Student: The target is a cohesin domain-containing protein from Microbacteriaceae: MYGVPVDIDLSFLLDRRLESVSFGQFQLQLRFDERVRLSIESVYRIDKAGSVLVYDETPAGAADVVALLSMNVTNAYRLSKDAIRIEFGDSRALEAVDDSVQYESFQIWNGDAIIVV

The starting antibody Fv is: VH: DVQLQESGPSLVKPSQTLSLTCSVTGDSITDDSWSWIRKFPGNRLEYMGYVIYSGVAFYNPSLKSRISITRDTSKNQYYLDLNSVTTEDTATYYCANYSLKYWGQGTLVTVSA VL: DIVLTQSPATLSVTPGNSVSLSCRASQSLNLNLHWYQQKSHESPRLLIKYARRRESGIPSRFRGRGRGTRFRLSINSVETEDFGMYFCQQWSFESSTFGGGTKLEIK

Folding the sequences together gives this model.
């Protein structure tokens, strides 16, 4: 477990539209492009204009994640040692959190490049 | 291990600026985001704000008009400035990392004429 | 504004007995609730994150439960080192809110 890389560059997400969301029993996947996606296998946070809800990898957060479909990414950055933040229009954001000591918490795909956290 | 230590004056007069320093060892401040929290007499905790490693800061709305959190990466330190203090700002001030896992020991600041 | 209401304000217990502390949120947080302990003259210590996940190094007698608006911290077989203040906490993006605390004291 290494946390979010200090030099992570998330600029490839800017202006991309969230095009699909998939829930498995143990993971959530967000696709911004055929080759650009985020897979979440631990805790994530949904920010709705400053009100934050936290979900684990179960589909309990599905309504809040689906509400982000077709929104464009307006900002994306390393929030802390353990978290990234992806901001959408309408004052909404999703934060992926590195909270697992035994397993990967999330993965980010940019074509063939993979960042595993 | 990450260690944090607050330093600054223990007594500040009303209307002045309270200025505190947090010195971080065992990690670079560019590797995380960093918070200030205070505890009032009577054991009430208040989160004051944080600065992310890019230097952008976020503040508790109740303090937004008087607070500034900044950093100096060359000294591995970050700072709290709280303007126009009153006796109601008397508290123990803590620095901590963003996730509030690592805390300093706290420093009591008394605001008194 | 999120308000966290902790009850009871004070809880007296004989070591060896078990207790349960309550935290209620003014709106649903789902799992956005964390528990801290603060003993006299010490800094707060993270016990439970995300309602149910015990922090590394925290004894298994501490357990978090709940989701949404109602949360509990259980301490099974209270030990003398457990006396002190307990706070619940939640995150908003720009800030955070703590509950008013529960004082756990020896009976």
């Amino acid at each position: 477990m290494y946390g979010v890389p200090v030099d992570i560059d998330l600029s490839f997400l800017l202006d991309r539209r969230l095009e699909s969301v998939s829930f498995g029993q143990f993971q959530l996947q967000l696709r911004f492009d055929e080759r650009v996606r985020l897979s979440i296998e631990s805790v994530y946070r949904i920010d709705k204009a400053g009100s934050v809800l936290v979900y684990d990898e179960t589909p309990a957060g599905a309504a809040d994640v689906v509400a982000l479909l077709s929104m464009n990414v307006t900002n994306a950055y390393r929030l802390s040692k353990d978290a990234i933040r992806i901001e959408f229009g309408d004052s909404r954001a999703l934060e992926a959190v590195d909270d697992s000591v035994q397993y990967e918490s999330f993965q980010i795909w940019n074509g063939d490049a993979i960042i595993v956290v | 291990d990450v260690q944090l230590q607050e330093s600054g004056p223990s007594l500040v007069k009303p209307s002045q600026t309270l200025s505190l320093t947090c010195s971080v060892t065992g990690d670079s401040i560019t590797d995380d985001s960093w918070s200030w929290i205070r505890k009032f007499p009577g054991n009430r905790l208040e989160y004051m704000g944080y600065v992310i490693y890019s230097g952008v800061a976020f503040y508790n709305p109740s303090l937004k008009s008087r607070i500034s959190i900044t950093r100096d990466t060359s000294k591995n330190q970050y700072y709290l400035d709280l303007n126009s203090v009153t006796t109601e700002d008397t508290a123990t001030y803590y620095c901590a990392n963003y996730s509030l896992k690592y805390w300093g020991q706290g420093t009591l600041v008394t605001v008194s004429a | 504004d999120i308000v966290l209401t902790q009850s009871p304000a004070t809880l007296s217990v004989t070591p060896g007995n078990s207790v349960s502390l309550s935290c209620r949120a003014s709106q649903s947080l789902n799992l956005n609730l964390h528990w801290y302990q603060q003993k006299s003259h010490e800094s707060p210590r993270l016990l439970i994150k995300y309602a149910r996940r015990r922090e590394s190094g925290i004894p298994s007698r501490f357990r978090g439960r709940g989701r949404g608006t109602r949360f509990r911290l259980s301490i099974n077989s209270v030990e003398t080192e457990d006396f002190g203040m307990y706070f619940c906490q939640q995150w908003s993006f720009e800030s955070s809110t703590f509950g008013g605390g529960t004082k756990l004291e020896i009976k």

Where do they meet?

Tutor: All structures and binding effects here are computed, not measured. Numbering runs sequentially along each chain. Light CDR1 pairs backbone to backbone with the target strand at V54, while light K49 and R53 form salt bridges with target D99. The heavy loops cover target Y77 through K81.

Student: Taking this as the baseline, what does light S28→V/Y50→E do?

Tutor: It is predicted to impair binding severely, leaving no reliable pose. Light S28 only grazes target L53, but light Y50 rests against target V43, V54 and D99 and hydrogen-bonds to R45. Glutamate removes the ring and may repel D99, though neither replacement is tested alone.

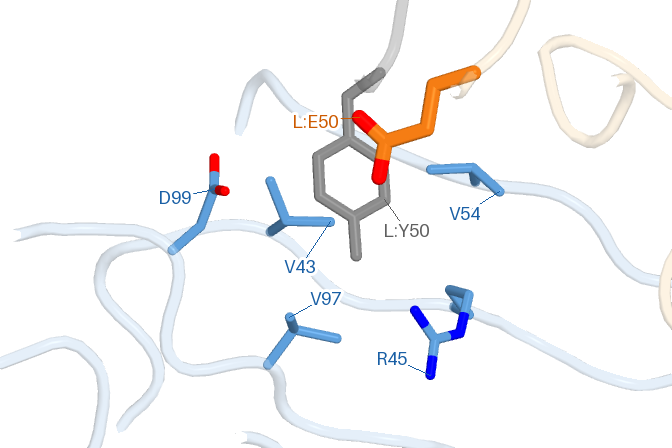
Light Y50→E near target V43, R45, V54 and D99, with the old side chain gray, the new orange and the target blue. The close-ups each come from a single predicted structure, whose polar contacts are dashed; a bond that most other predictions lack is treated as absent in the text.

Student: What about heavy S33→K with light S92→R?

Tutor: Computed binding goes down sharply. In the baseline, heavy S33 hydrogen-bonds to the target's L79 backbone and touches S80, while light S92 brushes target G50 and V52. Long, charged side chains may not fit there, but the variant's placement is too uncertain to tell.

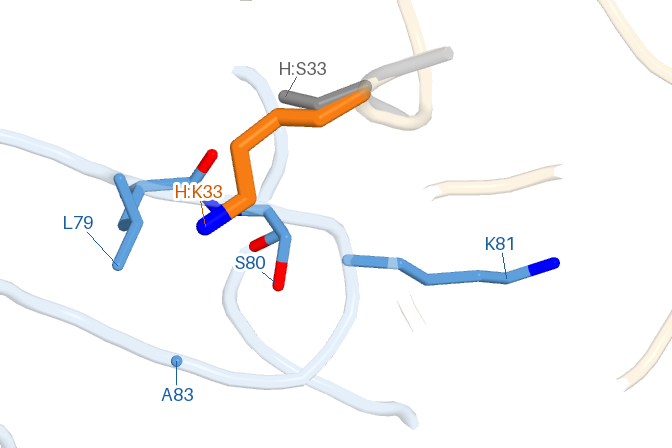
Heavy S33→K overlaid on the baseline pose, beside target L79, S80 and K81.

Student: And heavy Y50→R?

Tutor: A large predicted loss, with no dependable pose. Heavy Y50 hardly reaches target L79, so its contacts do not explain this. Perhaps the ring supports the antibody's own loops.

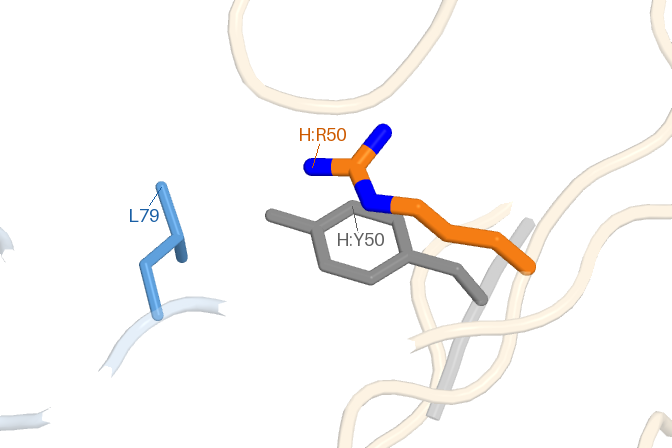
Heavy Y50→R beside target L79.

Student: How does heavy V56→R fare?

Tutor: It is predicted to improve binding and enters the baseline. Valine has no stable target contact, whereas the longer arginine just reaches target N75 and Y77. Heavy I52 also gains packing against target L79, so the benefit may be partly indirect.

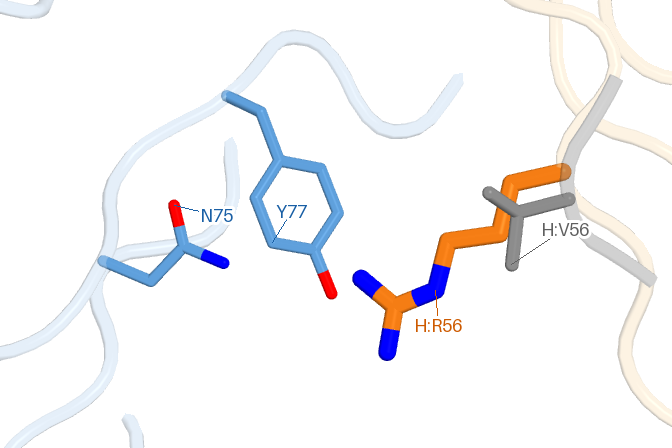
Heavy V56→R near target N75 and Y77.

Student: What happens with light L29→F/L31→F?

Tutor: Computed binding falls steeply, and no convincing complex emerges. Both leucines form backbone hydrogen bonds with target V54, and light L31 also lies against V54, Y55 and D56. Bulkier rings could push the paired backbones apart.

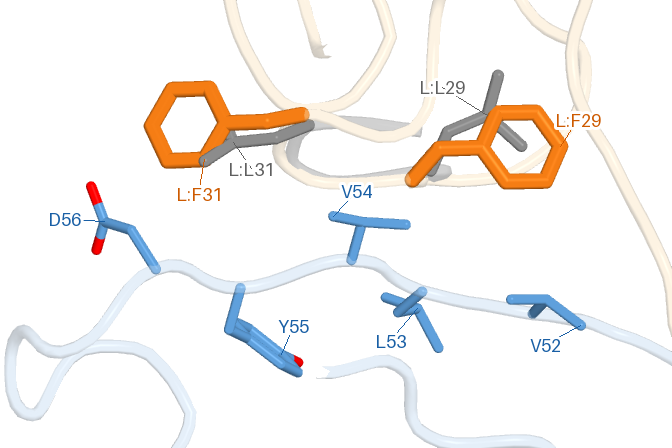
Light L29→F/L31→F overlaid on the baseline pose, along target V52 through D56.

Student: And heavy D32→N/I52→L?

Tutor: The predicted loss is large, and the pose uncertain. Heavy D32 contacts target K81 and hydrogen-bonds to its backbone; heavy I52 sits against target Y77 and L79. Both replacements look mild, but losing a charge beside lysine or shifting a side-chain branch could spoil the fit.

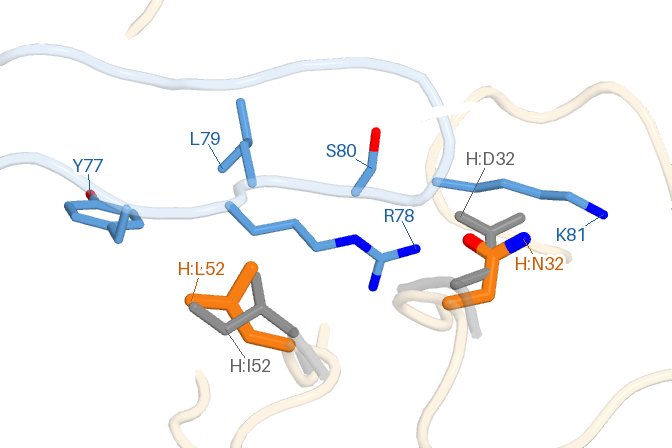
Heavy D32→N/I52→L overlaid on the baseline pose, beside target Y77 through K81.

Student: What of heavy I52→R with light N30→S?

Tutor: This trial is predicted to impair binding greatly, with no trustworthy placement. Arginine brings charge to where heavy I52 meets target Y77 and L79. Serine may be too short to keep light N30's hydrogen bond to the target's V54 backbone and its contact with Y55. Either could be responsible.

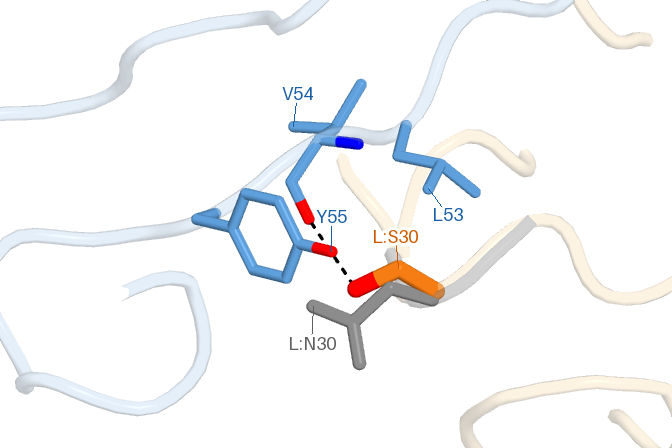
Light N30→S beside target L53, V54 and Y55.

Student: What does heavy D31→S/K101→E do?

Tutor: Computed binding goes up, and both replacements join the baseline. Heavy S31 keeps the backbone hydrogen bond to target R78. Heavy K101 has no lasting target contact, but E101 forms a salt bridge with target K81, while heavy D27 loses its own. The new pairing plausibly helps despite the like charge of nearby target D82, though the serine may contribute too.

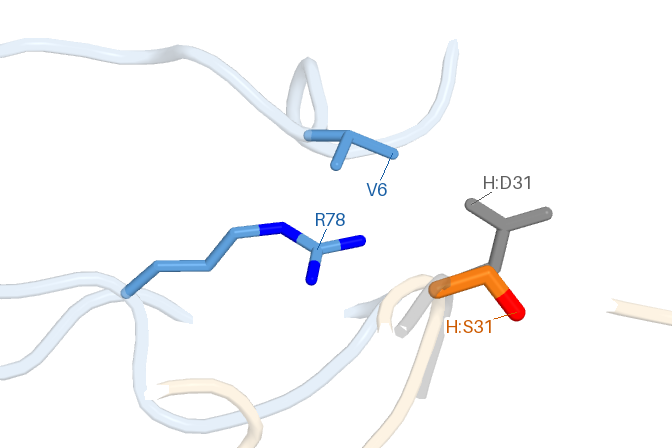
Heavy D31→S near target V6 and R78.

Student: How about light F93→H?

Tutor: Predicted binding is essentially unchanged, so the baseline keeps phenylalanine. Both rings lie against target R85, which suggests that either flat side chain serves.

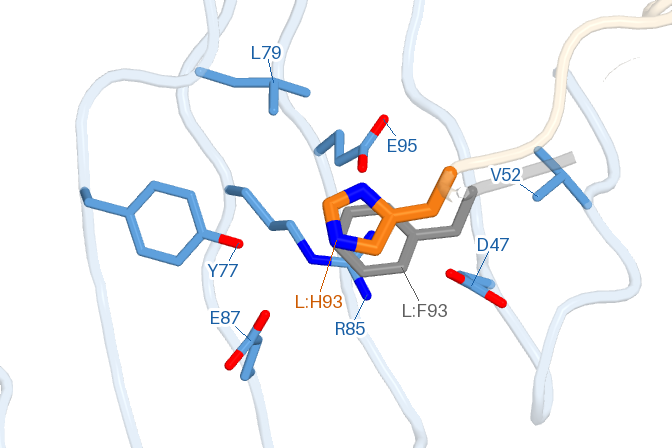
Light F93→H with target R85 and neighbors including D47, L79 and E87.

Student: And heavy D32→Y with light S28→V?

Tutor: Computed binding drops a long way, without a credible pose. Tyrosine may crowd target K81 and forfeit the aspartate's hydrogen bond. Light S28 only skims target L53, but valine there has now appeared in two large predicted losses, so it cannot be assumed harmless.

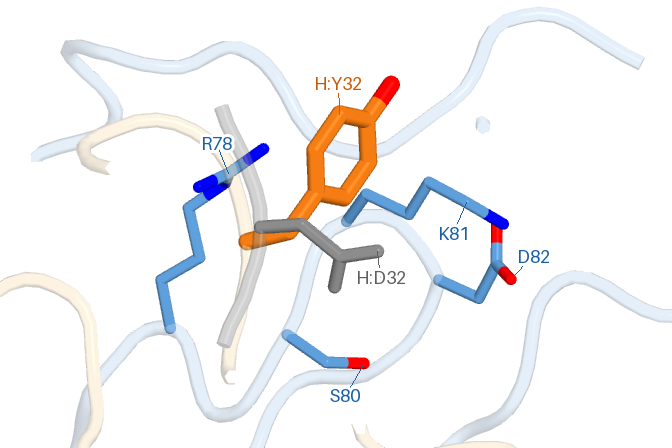
Heavy D32→Y overlaid on the baseline pose, near target R78, S80, K81 and D82.

Student: What comes of heavy Y53→N with light W91→Q?

Tutor: A predicted gain, making this the baseline. Heavy Y53 leans on target R78, whereas N53 makes no persistent contact. Light Q91 grazes target V52, just as the tryptophan does. The contacts do not explain the gain, and neither replacement can be credited separately.

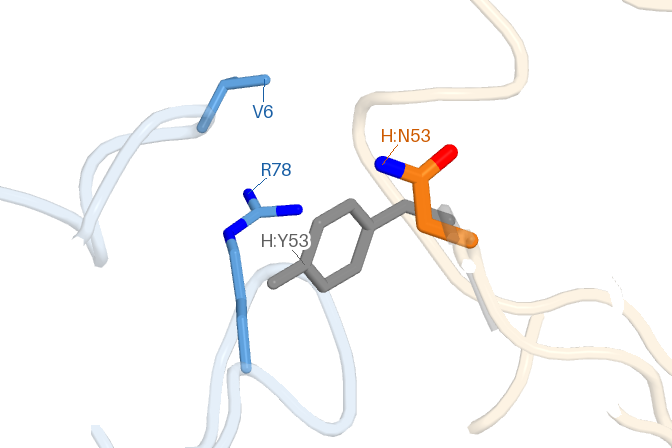
Heavy Y53→N near target V6 and R78.

Student: What about light F93→W?

Tutor: Computed binding holds about level, and the baseline stands. The larger ring keeps target R85 and adds D47, G50 and L79, and the backbone hydrogen-bonds to G50. Heavy S31 gains a backbone hydrogen bond with target K81, while heavy S33 loses its packing against target S80. Extra contacts need not improve a prediction.

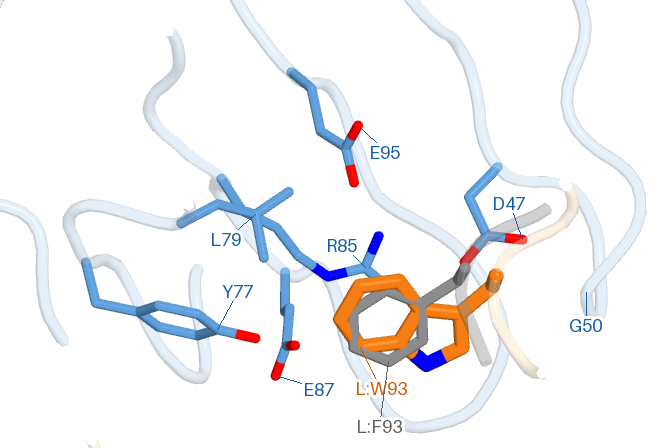
Light F93→W among target D47, G50, L79 and R85.

Student: And heavy D32→L with light Y50→D?

Tutor: They are predicted to impair binding badly, leaving the pose unresolved. Leucine's side chain cannot hydrogen-bond to target K81 as heavy D32 does. Aspartate at light 50 removes the ring covering target V43 and V54 and would put an acid near D99. Both positions look sensitive, though each changes only in paired trials.

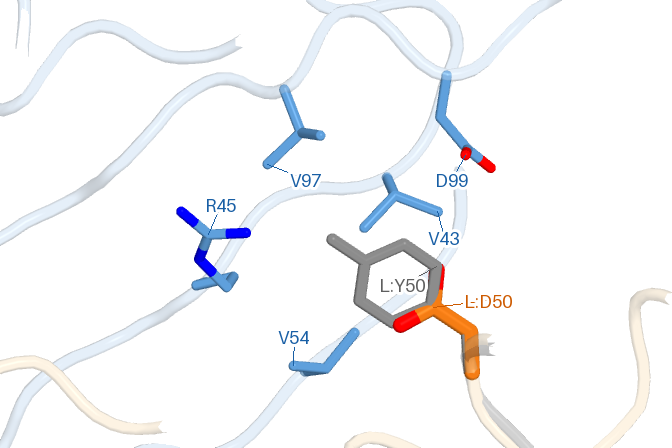
Light Y50→D overlaid on the baseline pose, near target V43, R45, V54 and D99.

Student: How does light R53→Y fare?

Tutor: There is little predicted change, and it is not kept. Arginine hydrogen-bonds to target S42 and forms a salt bridge with D99; tyrosine instead touches and hydrogen-bonds to target D56. Heavy I52 also picks up target L79, and light S92 bonds to the target's G50 backbone. These exchanges may roughly cancel.

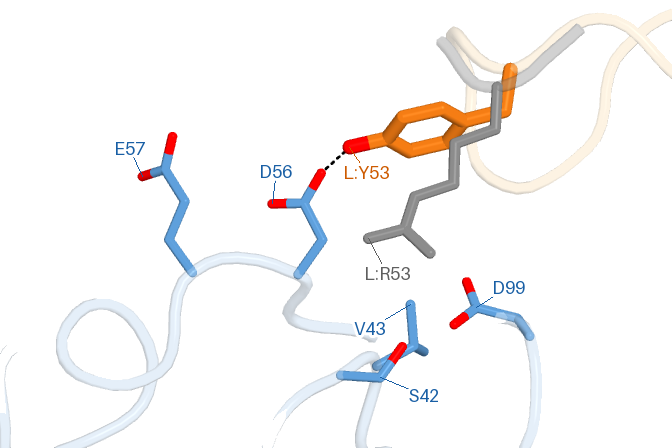
Light R53→Y near target S42, D56 and D99.

Student: What happens with heavy Y98→H and light L31→V?

Tutor: Computed binding goes down markedly, and the antibody sits differently. Heavy 98 moves from target L79 and S80 to V52. Light 31 leaves target V54, Y55 and D56 for Y77, losing its backbone pairing. Smaller side chains at one or both positions may fail to hold the original arrangement.

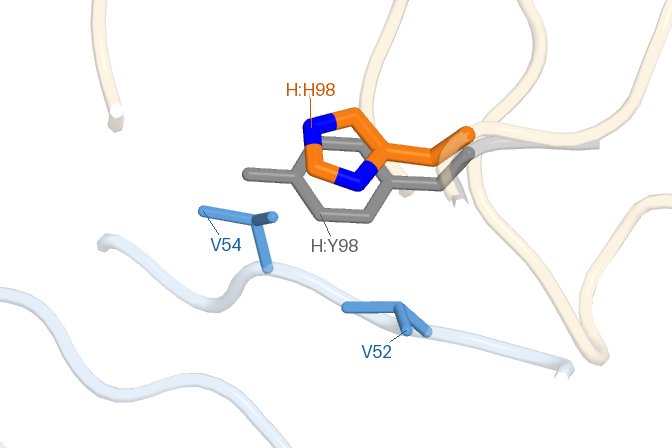
Heavy Y98→H near target V52 and V54, with the baseline overlaid on the variant's pose.

Student: Which design comes out best overall?

Tutor: The one with heavy D31→S/Y53→N/V56→R/K101→E and light W91→Q, a large predicted gain over the start, with a confidently modelled interface: VH: DVQLQESGPSLVKPSQTLSLTCSVTGDSITSDSWSWIRKFPGNRLEYMGYVINSGRAFYNPSLKSRISITRDTSKNQYYLDLNSVTTEDTATYYCANYSLEYWGQGTLVTVSA VL: DIVLTQSPATLSVTPGNSVSLSCRASQSLNLNLHWYQQKSHESPRLLIKYARRRESGIPSRFRGRGRGTRFRLSINSVETEDFGMYFCQQQSFESSTFGGGTKLEIK

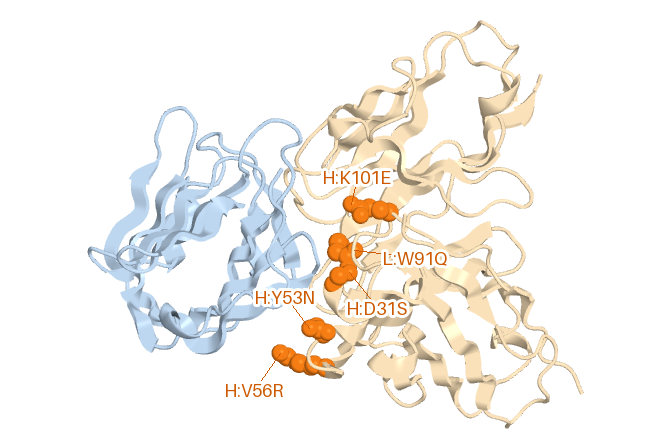
The final complex, with the target pale blue, the binder pale orange and side chains that differ from the start as orange spheres.

Student: So what does this target want from a binder?

Tutor: The predictions favor preserving two patches. Along target V52 to D56, light L29, N30, L31 and N32 supply backbone-directed hydrogen bonds and close packing. Beside them, they favor aromatic light Y50, with basic light K49 facing target D99. Along target Y77 to K81, they favor small, polar heavy S31, D32 and S33, hydrophobic heavy I52, aromatic heavy Y98 and acidic heavy E101. Much of this rests on contacts and paired replacements, so individual requirements are inferred.

At the edges, the predictions favor heavy R56, and heavy N53 together with light Q91. Light 93 accepts any of the rings tried, and light 53 takes arginine or tyrosine. They argue against arginine at heavy 50 and, less directly, against acids at light 50, resized side chains at light 29 to 31, and disturbing heavy D32, S33, I52 or Y98.